Mutating a minibinder against the pectin degradation protein KdgF

The starting design was a helical minibinder of 70 residues, modelled against a patch of strands and loops on KdgF, a pectin degradation protein from Mycobacteriales. All structures and binding changes described here came from computational predictions of the interface, not from measurements.

Target sequence: MQANIFDVKEMIGFKPVQGMDGRAVFGAHMQLTYVTFEPGTVVPIHSHPQEQIGLLLRGDATLLLDTGEVQLTELSSYVVPGDVRHGLVVGWEGAVFVEAFHPVRQDYVDAARGKDVVPFQ

Starting binder sequence: VSEKVATLADPRVKRALVRYYRRVRRRLGLSDDEIAELMRRRYGLTAADMDSPEFQAALREVFRQIAAGQ

A model of the two together, with the target as the first chain:
């Protein structure tokens, strides 16, 4: 096995919700997704079995949890354990996130299908 | 009730929308009707969504809270 190199600038984005552009790098066990959001985008409250770690690189957003809302600013980071419900409302400046998942999200693999992205192993 | 309307009616979503659309009103000077149209375009709402009692109730609450300064 050798390292595989990706450039997210060269990827074709997939759009799980209106106002969201996702570009995913899939390893055998984990996934890293570069996500851009238009201002005011709403990601519905949902859950998935994968643990998610997010890092807000630019802009601002509100993370929605069953326990309340959390304001995220530049370099805010969070861990959403598997099956925990969460959502997002994106602020005035839009937002750019890096989101990691373990294990790989099969729904993102399916959404990326035909864009030359194949899950490892 | 469509999934989009159900999402916008969620209390947590509405509170975050109040913060966002208060800034929109302040920075762009938009009326309530103009903000409602912006929401229609941004969230991909149909005419049926816009006319639904559930959406109209959510809109009234958001605009009420913007006016109250919350």
């Amino acid at each position: 096995m050798q390292a595989n190199i990706f450039d997210v600038k060269e990827m074709i984005g997939f759009k799980p919700v209106q106002g969201m552009d996702g570009r995913a790098v899939f390893g055998a066990h984990m996934q890293l997704t570069y996500v851009t959001f238009e201002p005011g985008t709403v990601v519905p409250i949902h859950s998935h079995p994968q643990e998610q770690i997010g890092l807000l690189l630019r802009g601002d957003a509100t993370l929605l949890l069953d326990t309340g809302e959390v304001q995220l600013t530049e370099l805010s980071s969070y861990v959403v354990p598997g099956d925990v419900r969460h959502g997002l409302v994106v602020g005035w400046e839009g937002a750019v996130f890096v989101e990691a998942f373990h294990p790989v999200r099969q729904d993102y693999v399916d959404a990326a299908r035909g864009k030359d992205v194949v899950p490892f192993q | 009730v469509s999934e989009k309307v159900a999402t916008l009616a969620d209390p947590r979503v509405k509170r975050a929308l109040v913060r966002y659309y208060r800034r929109v009103r302040r920075r762009l000077g938009l009326s309530d009707d103009e903000i409602a149209e912006l929401m229609r375009r941004r969230y991909g709402l149909t005419a049926a969504d816009m006319d639904s009692p559930e959406f109209q109730a959510a809109l009234r609450e958001v605009f009420r809270q913007i006016a109250a300064g919350q």

The binder's second helix supplied most of the interface. At one end, Arg12 and Arg15 formed salt bridges with target Asp66 and Glu69, while Val13 and Ala16 rested on the target's strands. Farther along, Tyr20, Arg23, Val24, Arg27 and Leu28 gathered around target Trp92. From the third helix, Arg41, Arg42 and Tyr43 made hydrogen bonds with target Gln18, Pro39 and Gly40. Binder Thr7 and Asp10 lay against target Pro44 and Ile45.

The first candidate combined V13I, R23W and R27M, and the predicted outcome was a large loss of binding relative to the start. Binder Val13 had sat against target Val42 and Leu64, and both arginines against Trp92. The mutant could not be placed reliably, so its contacts were unknown. Crowding by isoleucine or tryptophan was plausible, but no single mutation could be blamed. The starting design remained the current lead.

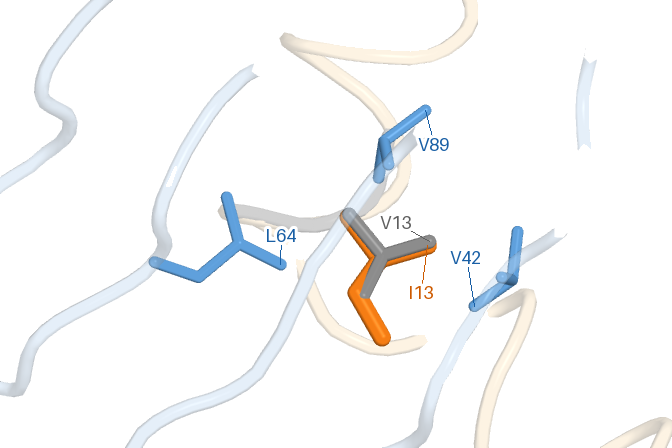
V13I beside target Val42, Leu64 and Val89, with the old side chain in gray, the new one in orange and target residues in blue. The close-ups each come from a single predicted structure, whose polar contacts are dashed; the text counts only contacts that most of the models share.

Next came D10E with R12L, whose modelled consequence was strengthened binding. Binder Arg12 had hydrogen-bonded to the backbone of target Leu65 and paired with Asp66, but it also lay near the positively charged target Arg85. Leucine gave up those polar contacts and settled against target Gly68, while Glu10 only grazed target Ile45, where aspartate had packed. Relief of charge repulsion may have outweighed the lost bonds, although neither mutation was tested alone. Both were carried forward in the new lead.

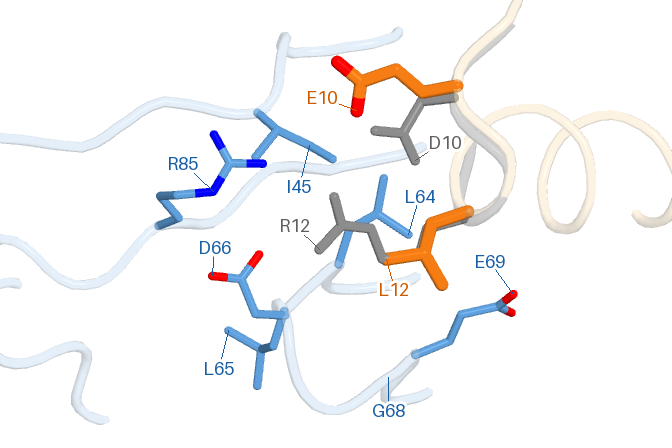
R12L and D10E, with target residues including Ile45, Leu65, Asp66, Gly68 and Arg85.

Versus the current lead, the candidate with L12N, L17A and R42M was predicted to be a far weaker binder. Binder Leu12 had touched target Gly68, Leu17 had brushed Val42 and Val89, and Arg42 had hydrogen-bonded to Gln18 and Pro39. No trustworthy complex emerged. Removing two leucines may have cost hydrophobic packing, and methionine lacks arginine's side-chain hydrogen bond donors. None of these mutations was kept.

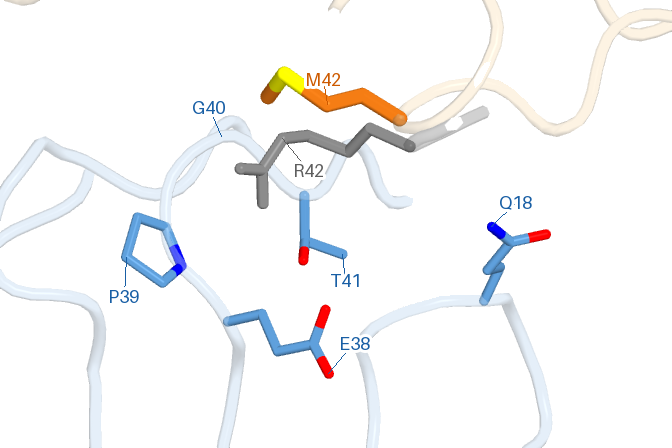
R42M, overlaid on the earlier design's pose, near target Gln18, Glu38, Pro39 and Gly40.

The computed outcome of L12Y with R15G was a large loss of binding, and the pair was discarded. The model found no dependable way to seat this candidate. Glycine removed the side chain that bridged to target Glu69, and it also tends to destabilize helices. Tyrosine may additionally have been too bulky for the space beside target Gly68.

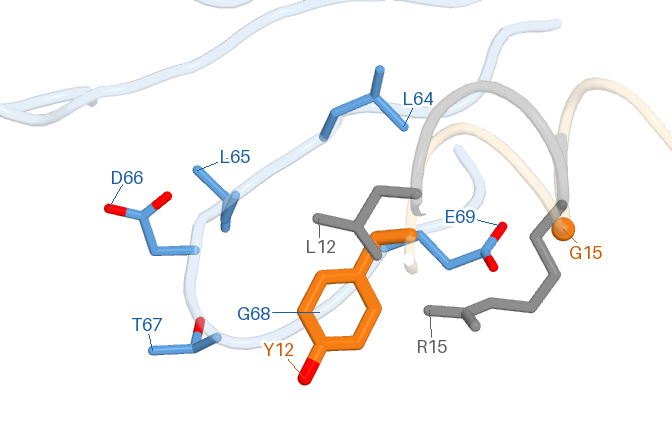
L12Y and R15G alongside the target stretch from Leu64 to Glu69.

For Y20F with G44L, the expected consequence was preserved binding. Binder Phe20 kept the tyrosine's contacts with target Pro39, Gly40, Gly91 and Trp92, suggesting that the ring mattered more than its hydroxyl. Leu44 pressed against target Gln18, which glycine had only skimmed, but the backbones of binder Arg41 and Arg42 lost their hydrogen bonds to it. Meanwhile, binder Arg23 and Arg42 gained salt bridges to target Glu93 and Glu38, and Val13 regained contact with target Val42. These changes may have cancelled out, and the lead stayed as it was.

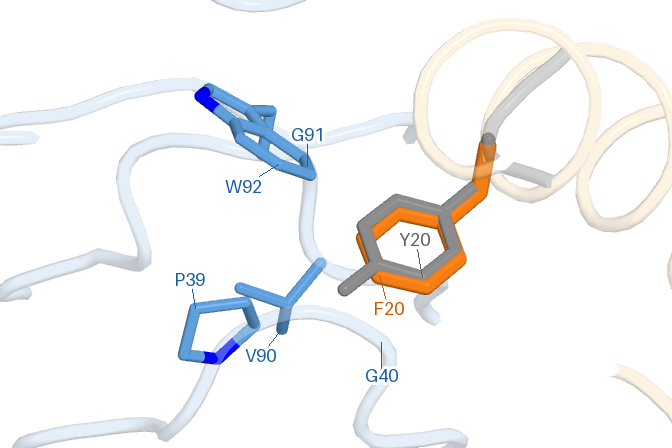
Y20F among target Pro39, Gly40, Val90, Gly91 and Trp92.

Compared with the current lead, the R42P candidate was predicted to bind far more weakly, and it was dropped. Binder Arg42 had bonded through its backbone to target Gln18, made a hydrogen bond to the backbone of Pro39 and leaned on Gly40. With proline, the binding arrangement became uncertain. Proline has no backbone amide hydrogen and restricts the chain's geometry, so it may have distorted this part of the third helix besides removing arginine's side-chain contacts.

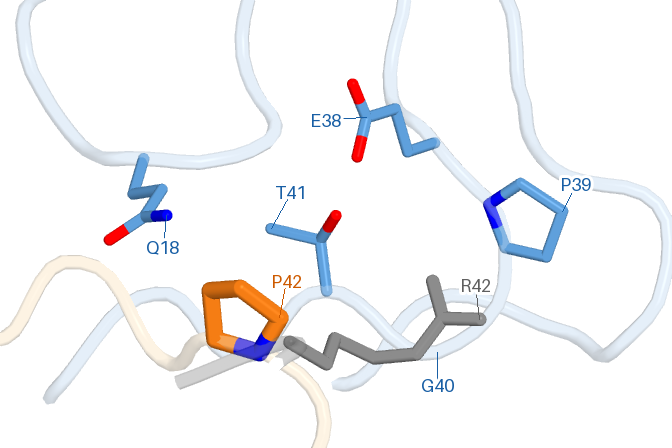
R42P with target Gln18 and Glu38 through Thr41.

The modelled outcome of A16Y with R27F was a large drop in binding. Binder Ala16 had fitted against target Thr62 and Val89, and Arg27 against Trp92, but the candidate yielded no reliable interface. A tyrosine ring probably needed more room than alanine's methyl group had occupied, though the phenylalanine could also have contributed. The lead was unchanged.

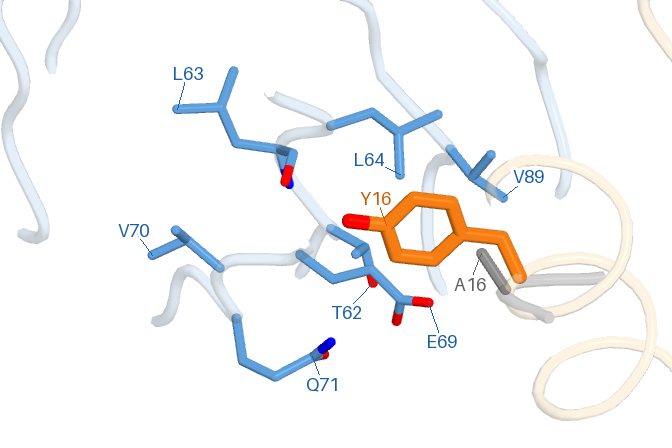
A16Y, superimposed on the earlier design's pose, near target Thr62, Leu64, Gln71 and Val89.

R19G and R23K together had the predicted consequence of leaving binding about the same. Binder Arg19 had formed a salt bridge with target Glu69 and rested on Gln71, whereas glycine made no consistent contact. Lys23 took over arginine's packing against target Trp92, as another long side chain might be expected to, and binder Val13 picked up target Val42. The Arg19 bridge thus appeared dispensable in this combination. Neither mutation was adopted.

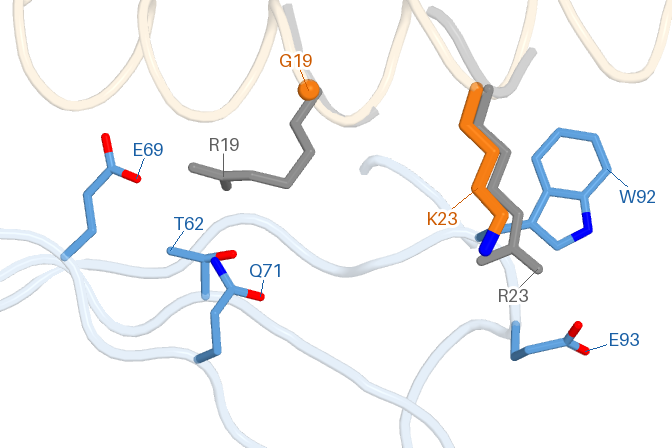
R23K and R19G with target Thr62, Glu69, Gln71, Trp92 and Glu93.

Against the current lead, the candidate carrying L12V, R27K and G44A was computed to be a much weaker binder, and it was set aside. Val12 contacted target Leu64 and Glu69 in place of Gly68, Lys27 still lay on target Trp92, and Ala44, like glycine, scarcely reached target Gln18. These modest shifts did not explain so large a loss.

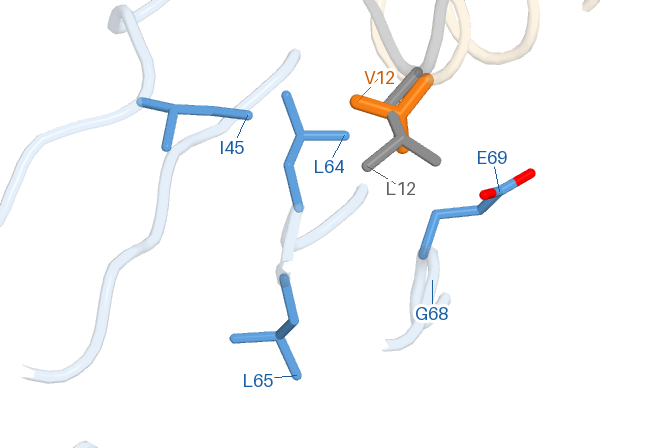
L12V near target Ile45, Leu64, Leu65, Gly68 and Glu69.

The predicted outcome of R19A alone was a large loss of binding, so the arginine stayed. Alanine could not reproduce the salt bridge to target Glu69 and was probably too short to reach Gln71, but no dependable structure was available to check. Glycine had also given up those contacts, with little effect when paired with R23K. The contacts therefore did not account for the difference between the two candidates.

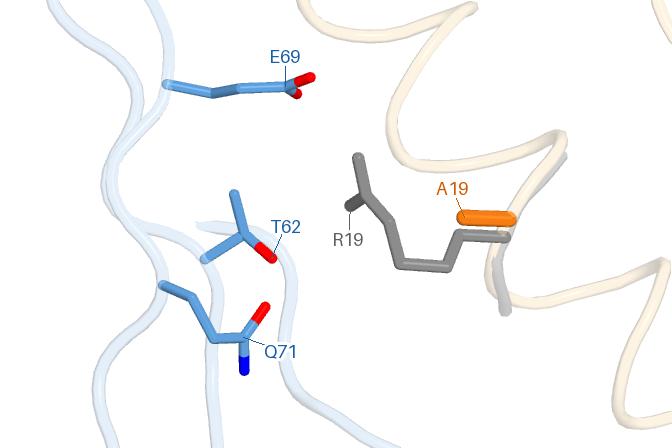
R19A beside target Thr62, Glu69 and Gln71.

Combining T7K, A16N and Y43H had the modelled consequence of greatly weakened binding, and the candidate was rejected. Its position on the target was unresolved. In the lead, binder Thr7 had met target Pro44, Ala16 had met Thr62 and Val89, and Tyr43 had hydrogen-bonded to the backbone of target Gly40. Asparagine may have been too large or polar at position 16, and histidine too short to keep the tyrosine's bond, but the effects could not be separated.

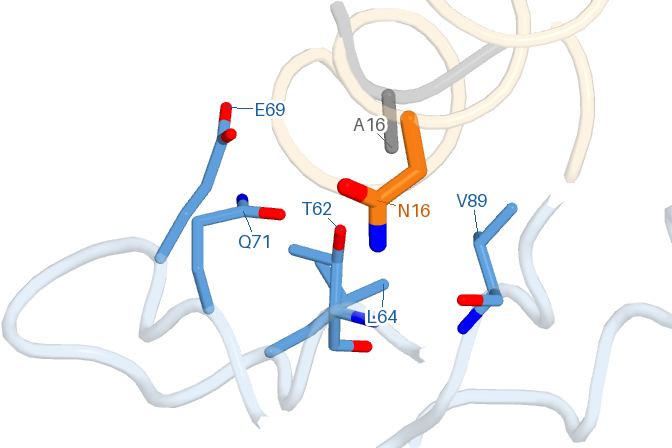
A16N, placed on the earlier design's pose, with target Thr62, Leu64, Glu69, Gln71 and Val89.

Relative to the current lead, the L12E, L17F and R19L candidate was expected to be a far weaker binder, and it went no further. It gave no credible bound arrangement. Adding a negative charge at binder position 12 while removing the positive one at 19 may have suited the acidic patch around target Asp66 and Glu69 poorly. Phenylalanine also added bulk where Leu17 had only lightly touched the target.

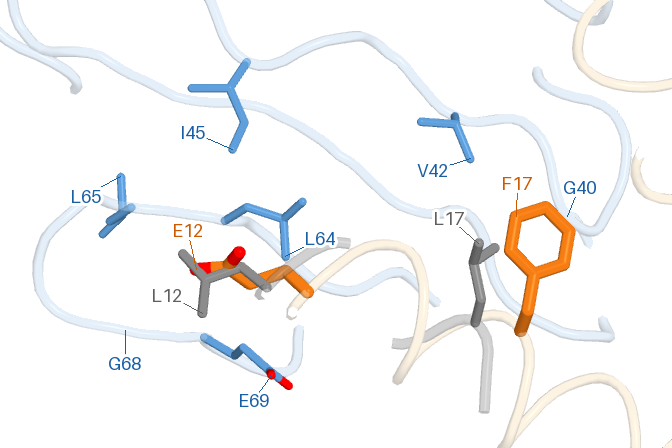
L12E and L17F, overlaid on the earlier design's pose, near target Val42, Ile45, Gly68 and Glu69.

The computed outcome of A16T, L28F and Y43L was a steep loss of binding, leaving the lead in place. The new contacts could not be established. Leucine lacked the hydroxyl with which binder Tyr43 could bond to target Gly40, and phenylalanine enlarged a residue adjoining target Trp92. Threonine, like tyrosine and asparagine before it, exceeded Ala16 in size, which hinted at a tight site, although each had come with other mutations.

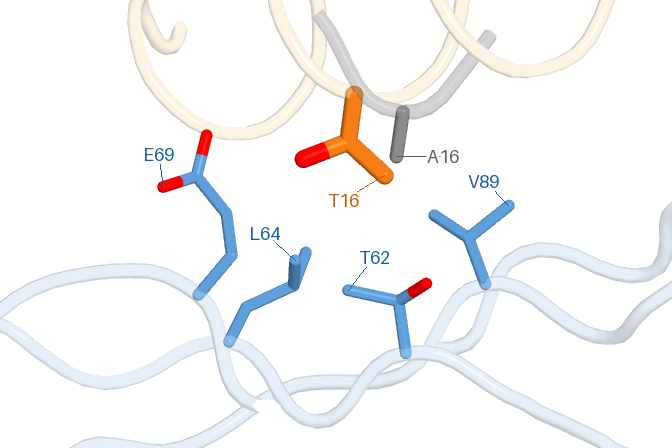
A16T next to target Thr62, Leu64, Glu69 and Val89.

The predicted consequence of R23E was strengthened binding, and this candidate became the current lead. Binder Glu23 lay against target Trp92 as arginine and lysine had, suggesting that the side chain's hydrocarbon portion made this contact regardless of charge. Binder Val13 regained target Val42, but that had also happened in candidates with unchanged predicted binding. The contacts left the gain unexplained, particularly with acidic target Glu93 nearby. Pairing with binder Arg19 or Arg27, each a turn away, might have steadied the helix.

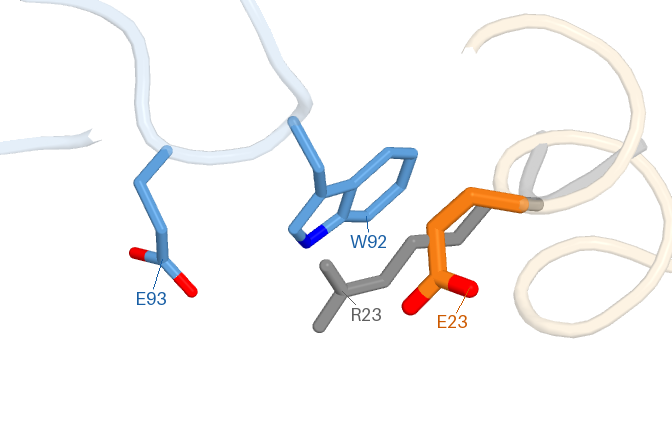
R23E beside target Trp92 and Glu93.

Versus that new lead, the candidate with E3P, K4A and A9I was predicted to be the stronger binder, and all three mutations were retained. None of these first-helix positions made lasting contact with the target before or after, but binder Glu10 now packed against target Ile45. An indirect adjustment of the helix and its following loop was one possible explanation, with no way to credit a particular mutation.

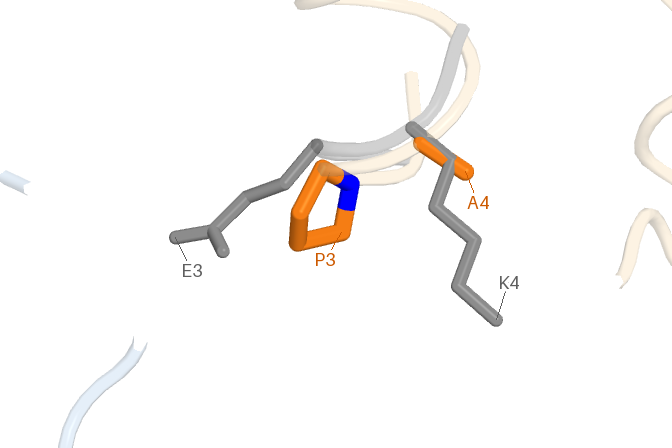
E3P and K4A, with no target residue close enough to be drawn.

The modelled outcome of D51E was no real change in binding, and it was not taken forward. Neither aspartate nor glutamate engaged the target from this position in the binder's fourth helix, and the swap conserved the charge.

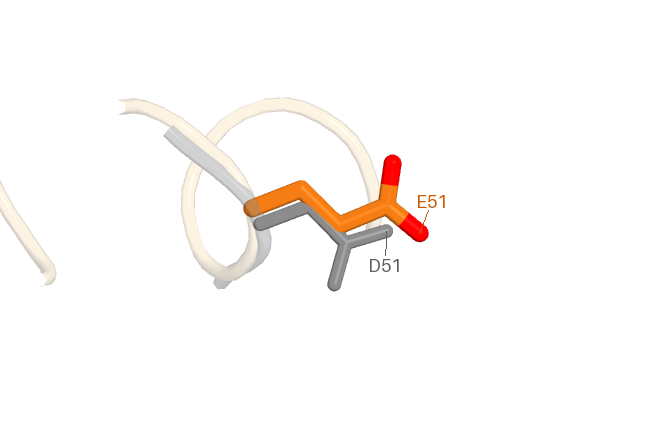
D51E, with no target residue near enough to appear.

For L30P with A58F, the computed consequence was preserved binding. These binder positions, in a loop and the fifth helix, had no stable target contact in either form. Elsewhere, binder Leu12 and Leu17 gained packing against target Leu64 and Val42, while Glu10 lost its contact with target Ile45. The exchange appeared roughly even, and the current lead stood.

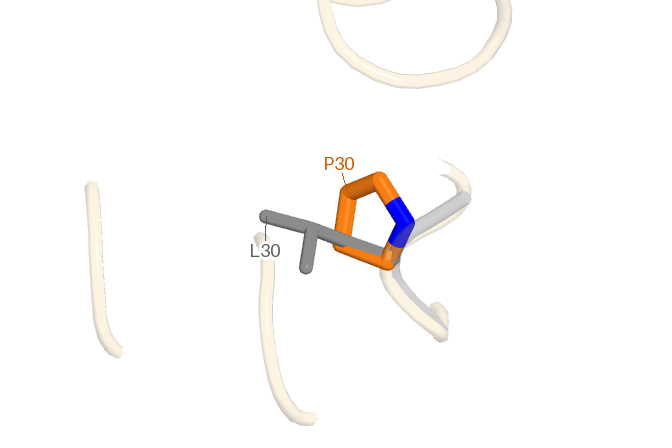
L30P, with no target residue within drawing range.

The best design overall carried E3P, K4A, A9I, D10E, R12L and R23E. Its interface was modelled with confidence, and it was predicted to bind far better than the start.

Final binder sequence: VSPAVATLIEPLVKRALVRYYREVRRRLGLSDDEIAELMRRRYGLTAADMDSPEFQAALREVFRQIAAGQ

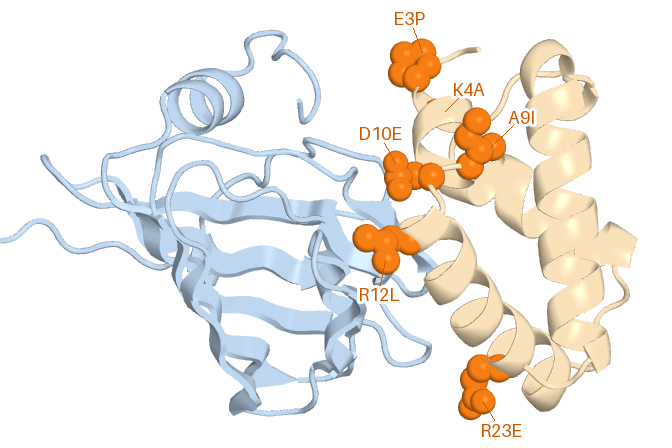
The final complex, with the target in pale blue, the binder in pale orange and side chains that differ from the start as orange spheres.

For this target, the predictions favored a helix with compact nonpolar side chains facing the strands: binder Leu12 against target Ile45 and Gly68, Val13 against Val42, Ile45 and Leu64, and a small Ala16 against Thr62 and Val89. Around target Trp92, they favored an aromatic ring at binder position 20, supported by Val24, Arg27 and Leu28, with glutamate preferred to arginine at 23. Binder Arg15 and Arg19 complemented target Glu69, while Arg41, Arg42 and Tyr43 supplied hydrogen bonds to target Gln18 and the backbone of Pro39 and Gly40. Binder Thr7 and Glu10 covered target Pro44 and Ile45.

The clearest things to avoid, according to the predictions, were proline at binder position 42 and alanine at 19, each tested alone. Combined mutations argued more tentatively against enlarging Ala16, replacing Tyr43, putting glycine at 15 or exchanging Leu12, including for an arginine close to target Arg85.